# Reading a minibinder's interface with ribosomal protein uS8

The target is bacterial small ribosomal subunit protein uS8.

Target sequence: MTMTDPIADMLTRIRNASRVSIRRVDIPASKLKRKISEVLLENNFIRSIDYVEDGLQGILRIRLRYTPDGISVIKGIKRISRPGLRIYKNKKDLIKGSKQPGMLVLSTSSGVMNEKEAIRRGISGEALFRIW

Starting binder: MLPLEERSARRFDEFLALLYEYPQKARTKKQKKKYKKITKEYDNNDDEGALPKFIKKIRKMLKEVDEENQ

Modelled complex:
């Protein structure tokens, strides 16, 4: 995790926060991070997203989701593509990989989406991370 | 001096590290109850500027646990 991979930094904060069972994670905002957060929200990995003005780029305030027993919904997160080694997957790769547990998040020319959406639209993209 | 967003991010990572350490050391029900209390207080506090206070508090709690567990 370095200053050269802001997505990895975001994912590490989410993972570490879920390990310690706190609900609120504040992350420096960006368009890509906002889009990633929206996919996590749509797929019930997080409870809510708020945007907080801070006079700079802003803050994405993410609230994590836990079961009633206090167990994190997020079991793990694995960064796939990184700035020094981008990993792309086409439809065939995505269909084969969809048998794995969890959710793959991709960046495509049509936006950030999970593998099911990319398969449905016939779009290839950069595999950002897997979350389960 | 680091930019404000980088200082805030480093303090949050520090807070998470301290929160990870405490449950590994806590033995008594009282110590474990203190952990639940500070996390609930943090979750309910929307003031980003309060983070240094939470860091100080969890550090004090760690020191107390070390003293109690010897």

Nothing here is measured in a laboratory: every structure is computed, and every effect is judged from the predicted interface.

## The target's helix and neighbouring arginines

Problem 1. True or false: with L16K/L19I in its first helix, the binder is predicted to bind less well than the starting design.

Solution. True, by a wide margin. Binder Leu16 lies against target Asn16, Ala17 and Ile22, and binder Leu19 against target Val20 and Ile22. The variant cannot be placed reliably on the target. A charged lysine probably suits this largely nonpolar patch poorly, though isoleucine's different branching may also matter. The start remains the working design.

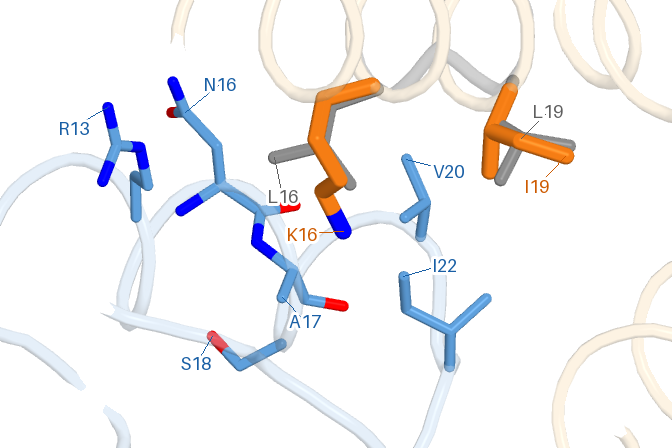
L16K/L19I laid onto the earlier pose near target Asn16, Ala17, Val20 and Ile22, with old side chains gray, new ones orange and target residues blue. The close-ups each come from a single predicted structure, whose polar contacts are dashed; only those that persist from model to model count as bonds in the text.

Problem 2. Is D46R, in the loop after the binder's second helix, harmful or helpful to the complex?

Solution. Very harmful, the prediction says, and it is dropped. Binder Asp46 forms salt bridges with target Arg24 and Arg63, while its backbone hydrogen-bonds to target Arg61. With arginine there, no dependable complex emerges, plausibly because the cluster repels another positive charge.

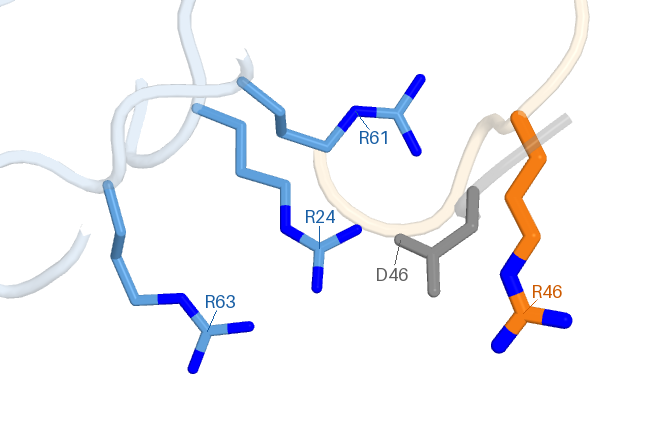
D46R beside target Arg24, Arg61 and Arg63.

Problem 3. How would you characterise the effect of Y20G/D43L on binding?

Solution. Strongly unfavourable: predicted binding suffers, and neither edit stays. Binder Tyr20 covers target Val20. Binder Asp43, in the second helix, touches target Ile22 and holds target Arg23 by both its charge and its backbone. The variant's placement is uncertain. Glycine offers no side chain and can loosen a helix, and leucine cannot form a salt bridge, so either could be responsible.

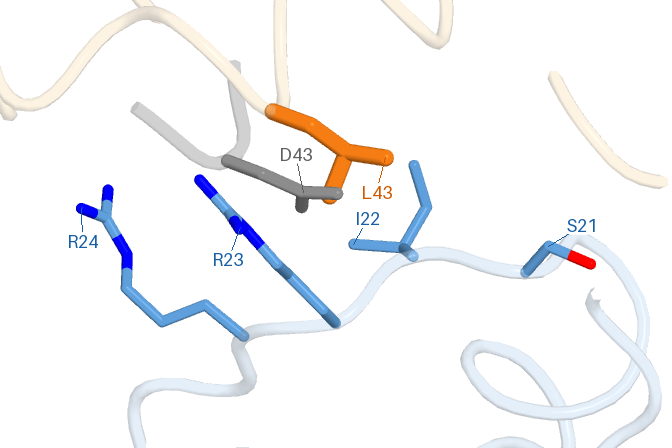
D43L beside target Ile22, Arg23 and Arg24.

## The target's strands and nearby loop

Problem 4. Is there any binding penalty from E5S/F12L, in the first helix?

Solution. None; it brings a large predicted bonus and becomes the working design. Binder Glu5 only grazes target Leu56 and Gln57, whereas serine rests on target Pro28 and hydrogen-bonds to Gln57. Binder Ala9 also gains contact with that proline. Meanwhile binder Phe12, pressed against target Arg13, Ile22 and Val25, gives way to a leucine that makes only light contact. Smaller side chains may let the helix settle better, but their contributions cannot be separated.

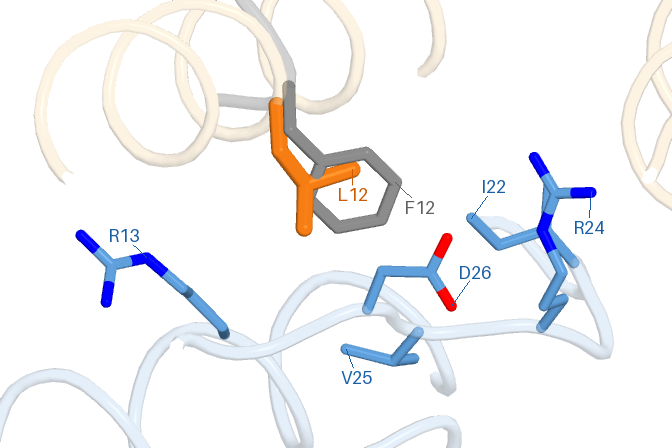
F12L among target Arg13, Ile22, Val25 and Asp26.

Problem 5. Would you expect E48L, in the third helix, to help the binder engage the target?

Solution. Yes, it is predicted to help, and it is carried forward. Binder Glu48 scarcely reaches target Asp26 and Arg61, while leucine nestles against target Asp26 and Ile59. The likely benefit is new nonpolar contact, together with the removal of a negative charge near the aspartate.

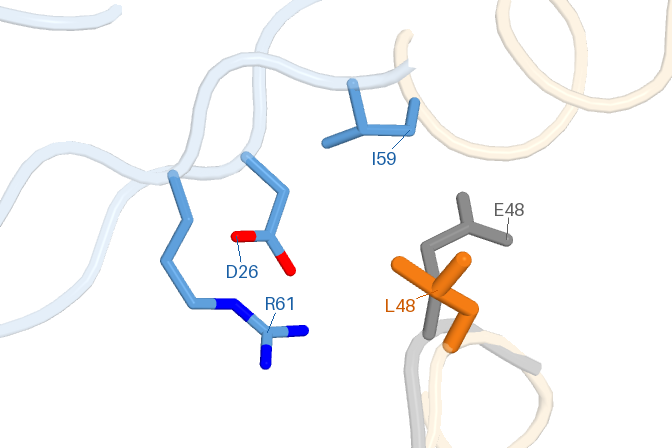
E48L beside target Asp26, Ile59 and Arg61.

Problem 6. True or false: with P3V, near its N-terminus, the binder no longer binds as well as the working design.

Solution. True, modelled binding weakens, so proline stays. Binder Pro3 leans on Leu56 in a target loop. Valine finds no lasting partner, and binder Leu48 loses touch with target Asp26. Proline's rigid ring may hold this end of the chain in place.

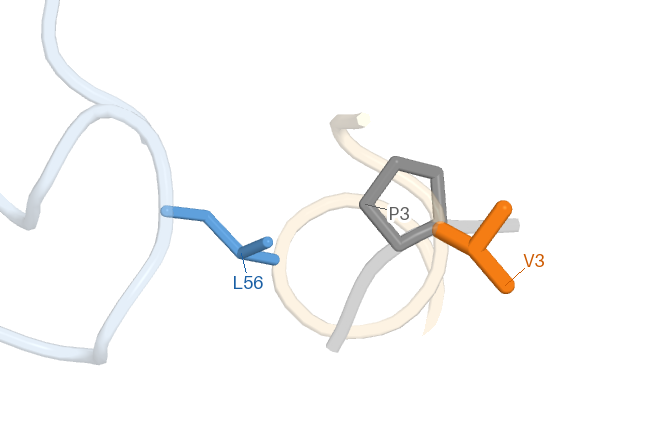
P3V near target Leu56.

## Around target Ile22, Arg24 and Arg13

Problem 7. Does A9T/Y42L harm or help the complex?

Solution. It does great harm in the prediction and is set aside. Binder Ala9 sits against target Pro28. Binder Tyr42, in the second helix, lies across target Ile22 and Arg24 and hydrogen-bonds with the latter. No trustworthy arrangement is found for the variant. Threonine may crowd the proline, leucine may be a poor substitute for the flat ring, or both.

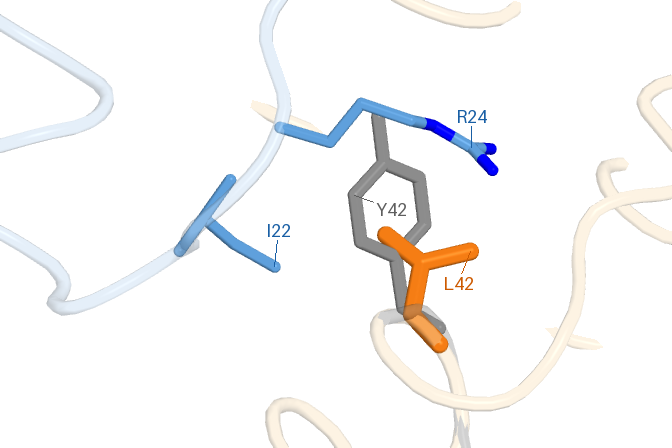
Y42L beside target Ile22 and Arg24.

Problem 8. What effect does L16Y/Y42S have on binding?

Solution. A very unfavourable predicted effect, so the working design stands. The binder shifts: its new Tyr16 leaves leucine's patch on target Asn16, Ala17 and Ile22 to touch target Val25 and hydrogen-bond to the backbone of Arg24 and Asp26. Binder Ser42 keeps a backbone hydrogen bond to target Arg24 but none of the ring's packing. Binder Ser5 and Leu19 part from target Pro28 and Val20, respectively. The new bonds apparently do not repay the disturbed fit.

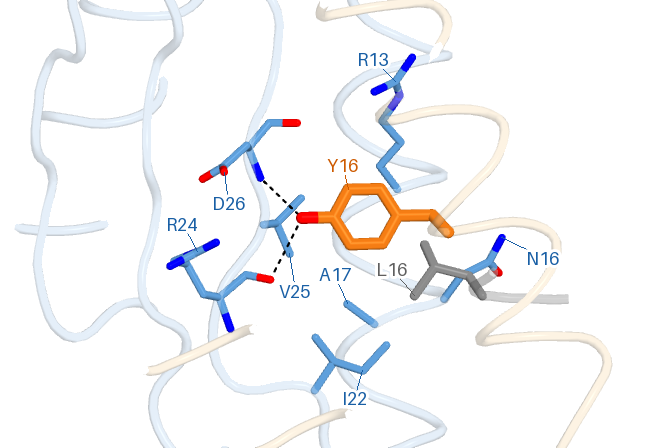
L16Y with target Asn16, Ala17, Ile22, Arg24, Val25 and Asp26.

Problem 9. Does D46L carry a binding penalty?

Solution. None is predicted, and no bonus either, so binder Asp46 stays. Leucine gives up salt bridges to target Arg24, Arg61 and Arg63, but lies along Arg24 and Arg61 and keeps the backbone hydrogen bond to Arg61. Packing against the arginines' carbon chains may offset the loss. This suggests that step 2 reflects the arrival of arginine more than the departure of aspartate.

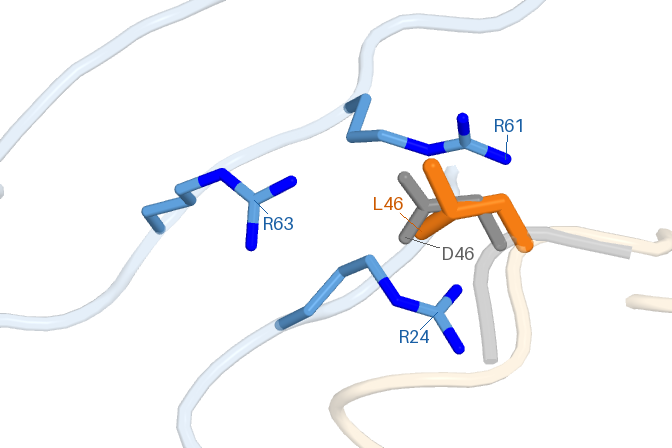
D46L among target Arg24, Arg61 and Arg63.

Problem 10. Should R10M, in the first helix, help the binder engage?

Solution. No, predicted engagement seems unaffected, and the edit is not kept. Neither side chain makes steady contact with the target, which probably explains the indifference. Elsewhere, binder Leu12 gains target Arg13 and binder Leu48 trades target Asp26 for Val52, to no net effect.

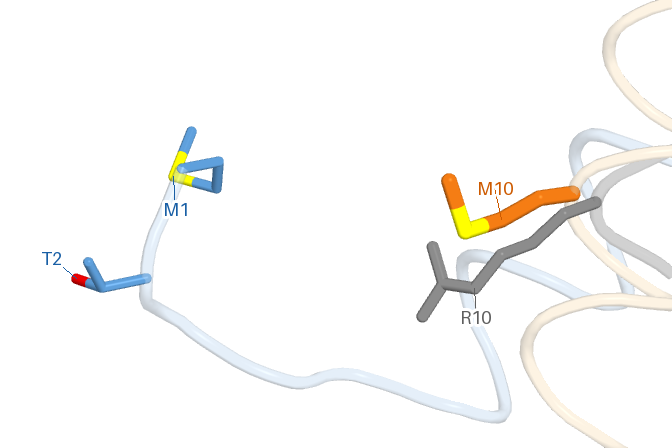
R10M with target Met1 and Thr2.

Problem 11. True or false: A9E/D13E leaves the binder less able to bind than the working design.

Solution. True, computed binding falls sharply, and both edits are discarded. Binder Ala9 meets target Pro28, and binder Asp13 forms a salt bridge with target Arg13. The variant has no convincing placement. Glutamate may be too large and polar for alanine's spot, and at position 13 its extra length could spoil the pairing despite the unchanged charge.

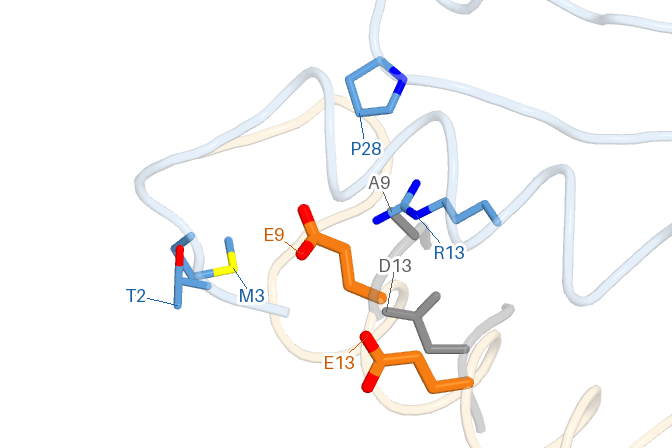
A9E/D13E near target Arg13 and Pro28.

Problem 12. Is R10E/Y42Q helpful or harmful?

Solution. Severely harmful to the modelled complex, so it is not adopted. Binder Arg10 has no stable partner, whereas binder Tyr42 covers target Ile22 and Arg24. Losing the ring is the more obvious suspect, but the variant gives no reliable structure to inspect, and the charge reversal could contribute.

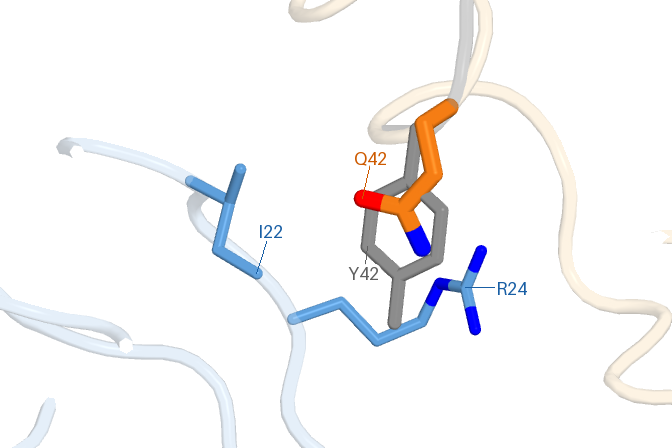
Y42Q laid onto the earlier pose beside target Ile22 and Arg24.

## The rim at target Arg19 and the surface around Ile59

Problem 13. How would you describe the effect of Y20L/L48W on binding?

Solution. Unfavourable: predicted binding suffers, and the working design is unchanged. Binder Leu20 reaches target Asn16 and Arg19 as well as the Val20 that tyrosine touches. Binder Trp48 meets target Asp26 and Ile59, as leucine does. However, binder Asp46 loses its salt bridges to target Arg24 and Arg61, and binder Glu6 pairs with target Lys33 while nearing the like-charged target Asp9. The edits may be nudging distant parts of the interface out of line.

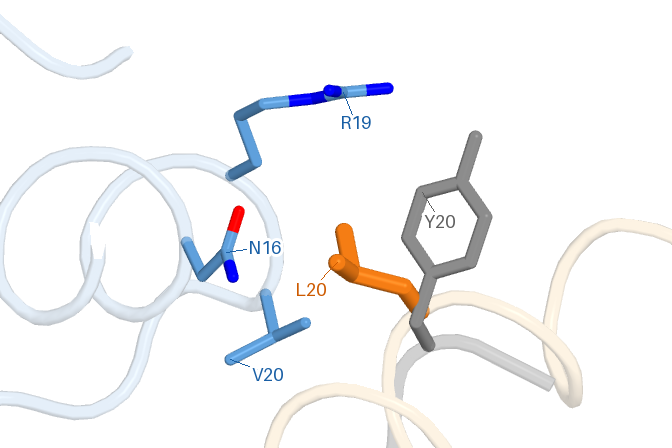
Y20L beside target Asn16, Arg19 and Val20.

Problem 14. Any binding penalty from P23K, late in the first helix?

Solution. None; the prediction shows a bonus, and the edit joins the working design. Binder Pro23 has no persistent contact, while lysine hydrogen-bonds to the backbone of target Arg19. Binder Tyr35 also gains packing against target Val20. Lysine's long, flexible side chain seems suited to reaching a backbone oxygen, and removing proline may relax the helix.

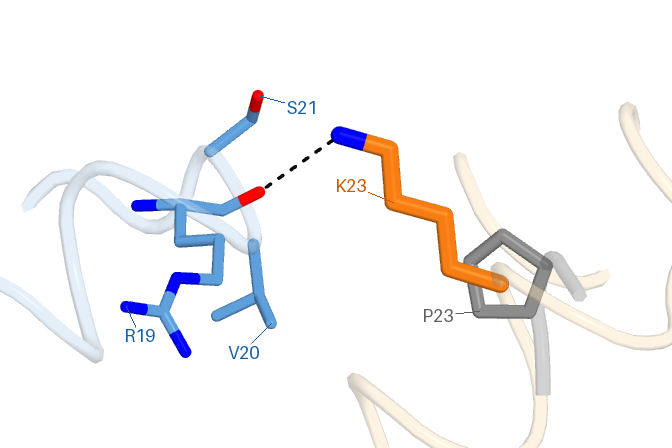
P23K near target Arg19, Val20 and Ser21.

Problem 15. Would you expect S5R/K23Y to aid engagement?

Solution. No, it is expected to hinder it, and the pair is left behind. Like serine, binder Arg5 contacts target Pro28 and Gln57. It adds a hydrogen bond to the backbone of target Ala29, but leaves target Ile59 and brings positive charge near target Lys33. Binder Tyr23 loses lysine's bond to target Arg19. Either the repulsion or the lost contacts could account for the decline.

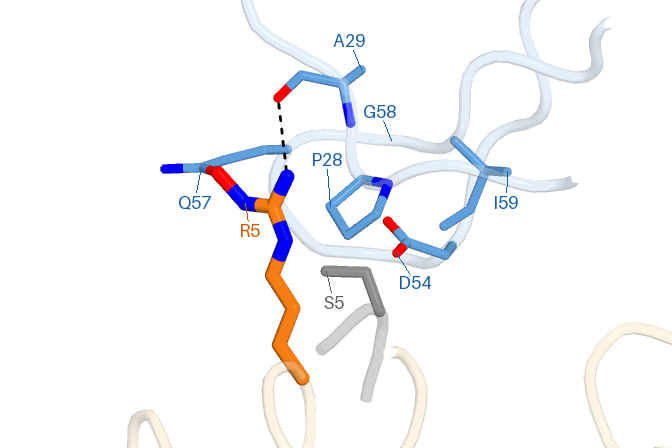
S5R among target Pro28, Ala29, Gln57 and Ile59.

Problem 16. True or false: with D46N/L48E, binding falls short of the working design's.

Solution. True, predicted binding is weaker, so neither edit is retained. Binder Asn46 keeps the backbone hydrogen bond to target Arg61 but loses the salt bridges, without the packing leucine supplies in step 9. Binder Glu48 touches target Ile59 but no longer Asp26. That edit reverses step 5 and probably costs something, though the shares are unknown.

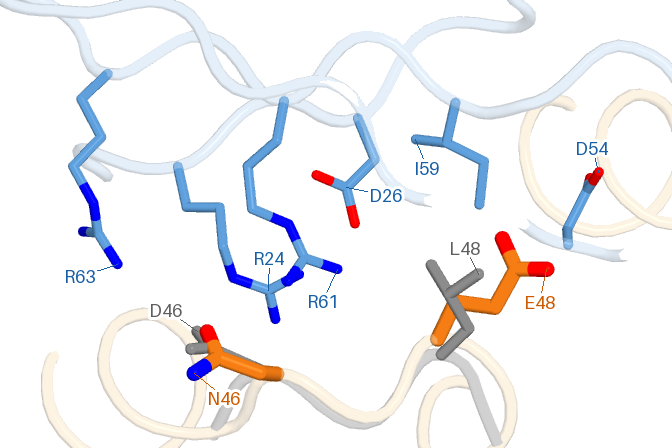
D46N/L48E with target Arg24, Asp26, Ile59, Arg61 and Arg63.

Problem 17. Is L4F/S8V, early in the first helix, harmful or helpful to the complex?

Solution. Helpful, as modelled, and both edits enter the working design. Binder Leu4 and Ser8 have no steady hold on the target, whereas phenylalanine and valine, a helical turn apart, both close against target Ile59. With binder Leu48 they plausibly shield that hydrophobic side chain from water. Binder Asp43 also gains a backbone hydrogen bond to target Arg24.

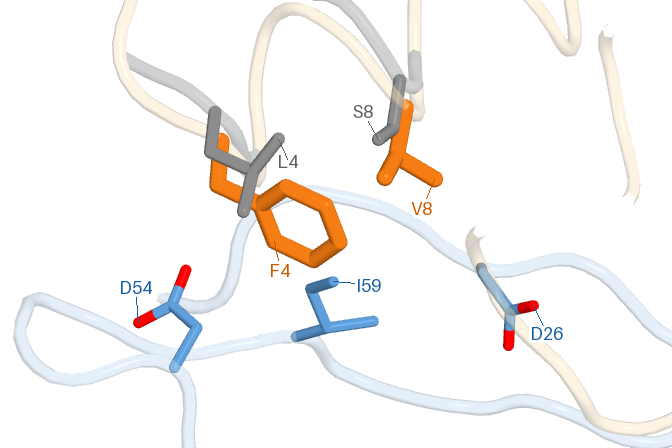
L4F/S8V near target Asp26, Asp54 and Ile59.

## The side chains facing target Arg24 and Arg13

Problem 18. How does Y20V/Y42R affect binding?

Solution. Unfavourably: computed binding declines, and the edits are not kept. Valine at binder position 20 still touches the target's Val20. Binder Arg42 preserves tyrosine's packing against target Ile22 and Arg24 and a hydrogen bond to the latter's backbone, but puts two positive charges together. The retained packing may explain why the loss is milder than in the earlier steps that replace this tyrosine.

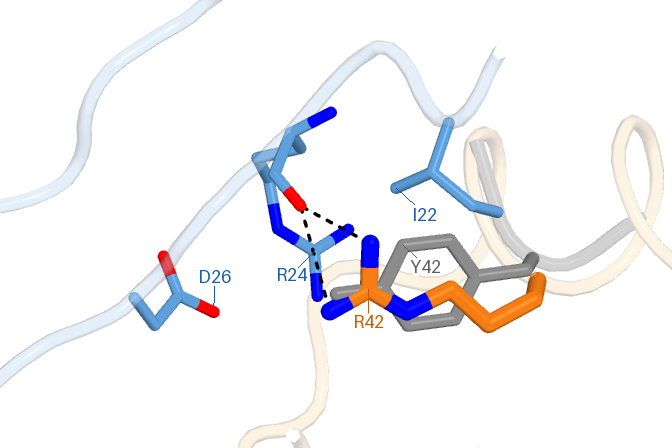
Y42R beside target Ile22, Arg24 and Asp26.

Problem 19. Is there a binding penalty for D13W/Y42G?

Solution. Yes, a heavy one is predicted, and the working design stays. Tryptophan cannot reproduce binder Asp13's salt bridge to target Arg13, and glycine has nothing to lay across target Ile22 and Arg24. Either loss could matter, and the variant's position is too uncertain to reveal new contacts.

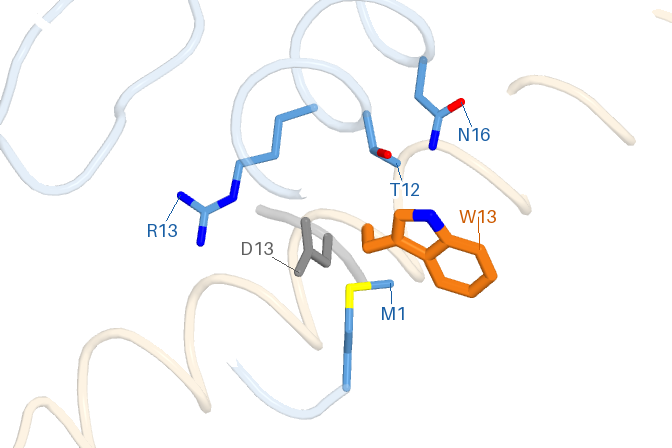
D13W near target Thr12, Arg13 and Asn16.

## What uS8 wants from a binder

The best design overall comes from step 17. It carries L4F/E5S/S8V/F12L/P23K/E48L, has a confidently modelled interface, and is predicted to bind far better than the start.

Final sequence: MLPFSERVARRLDEFLALLYEYKQKARTKKQKKKYKKITKEYDNNDDLGALPKFIKKIRKMLKEVDEENQ

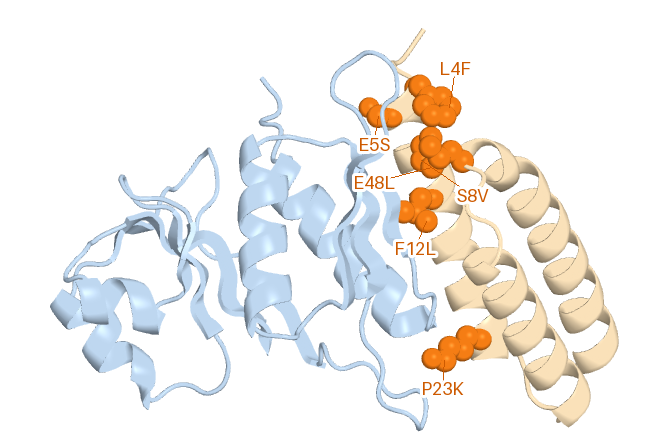
The whole final complex, with the target pale blue, the binder pale orange and side chains that differ from the start as orange spheres.

The predictions favour nonpolar cover for two target patches. Around target Ala17, Val20 and Ile22, this comes from binder Leu16, Leu19, Tyr20, Tyr35, Thr39 and Tyr42. Every variant replacing binder Leu16 or Tyr42 fares worse, though always alongside another edit. Around target Pro28 and Ile59, the favoured binder combines small Ser5 and Ala9 with hydrophobic Phe4, Val8 and Leu48, and has leucine nearby at position 12.

The favoured polar contacts are with the target's arginines and backbone. Binder Asp13 pairs with target Arg13, while binder Lys23 and Asp43 bond to the backbone of target Arg19 and Arg23, respectively. Binder position 46 accepts either aspartate for salt bridges or leucine for packing.

The predictions argue against positive charge facing the target's arginine cluster, negative charge beside target Asp26, and replacing binder Pro3 with valine. Less certainly, because the evidence comes from paired edits, they also discourage larger side chains at binder positions 5, 9, 13 and 16.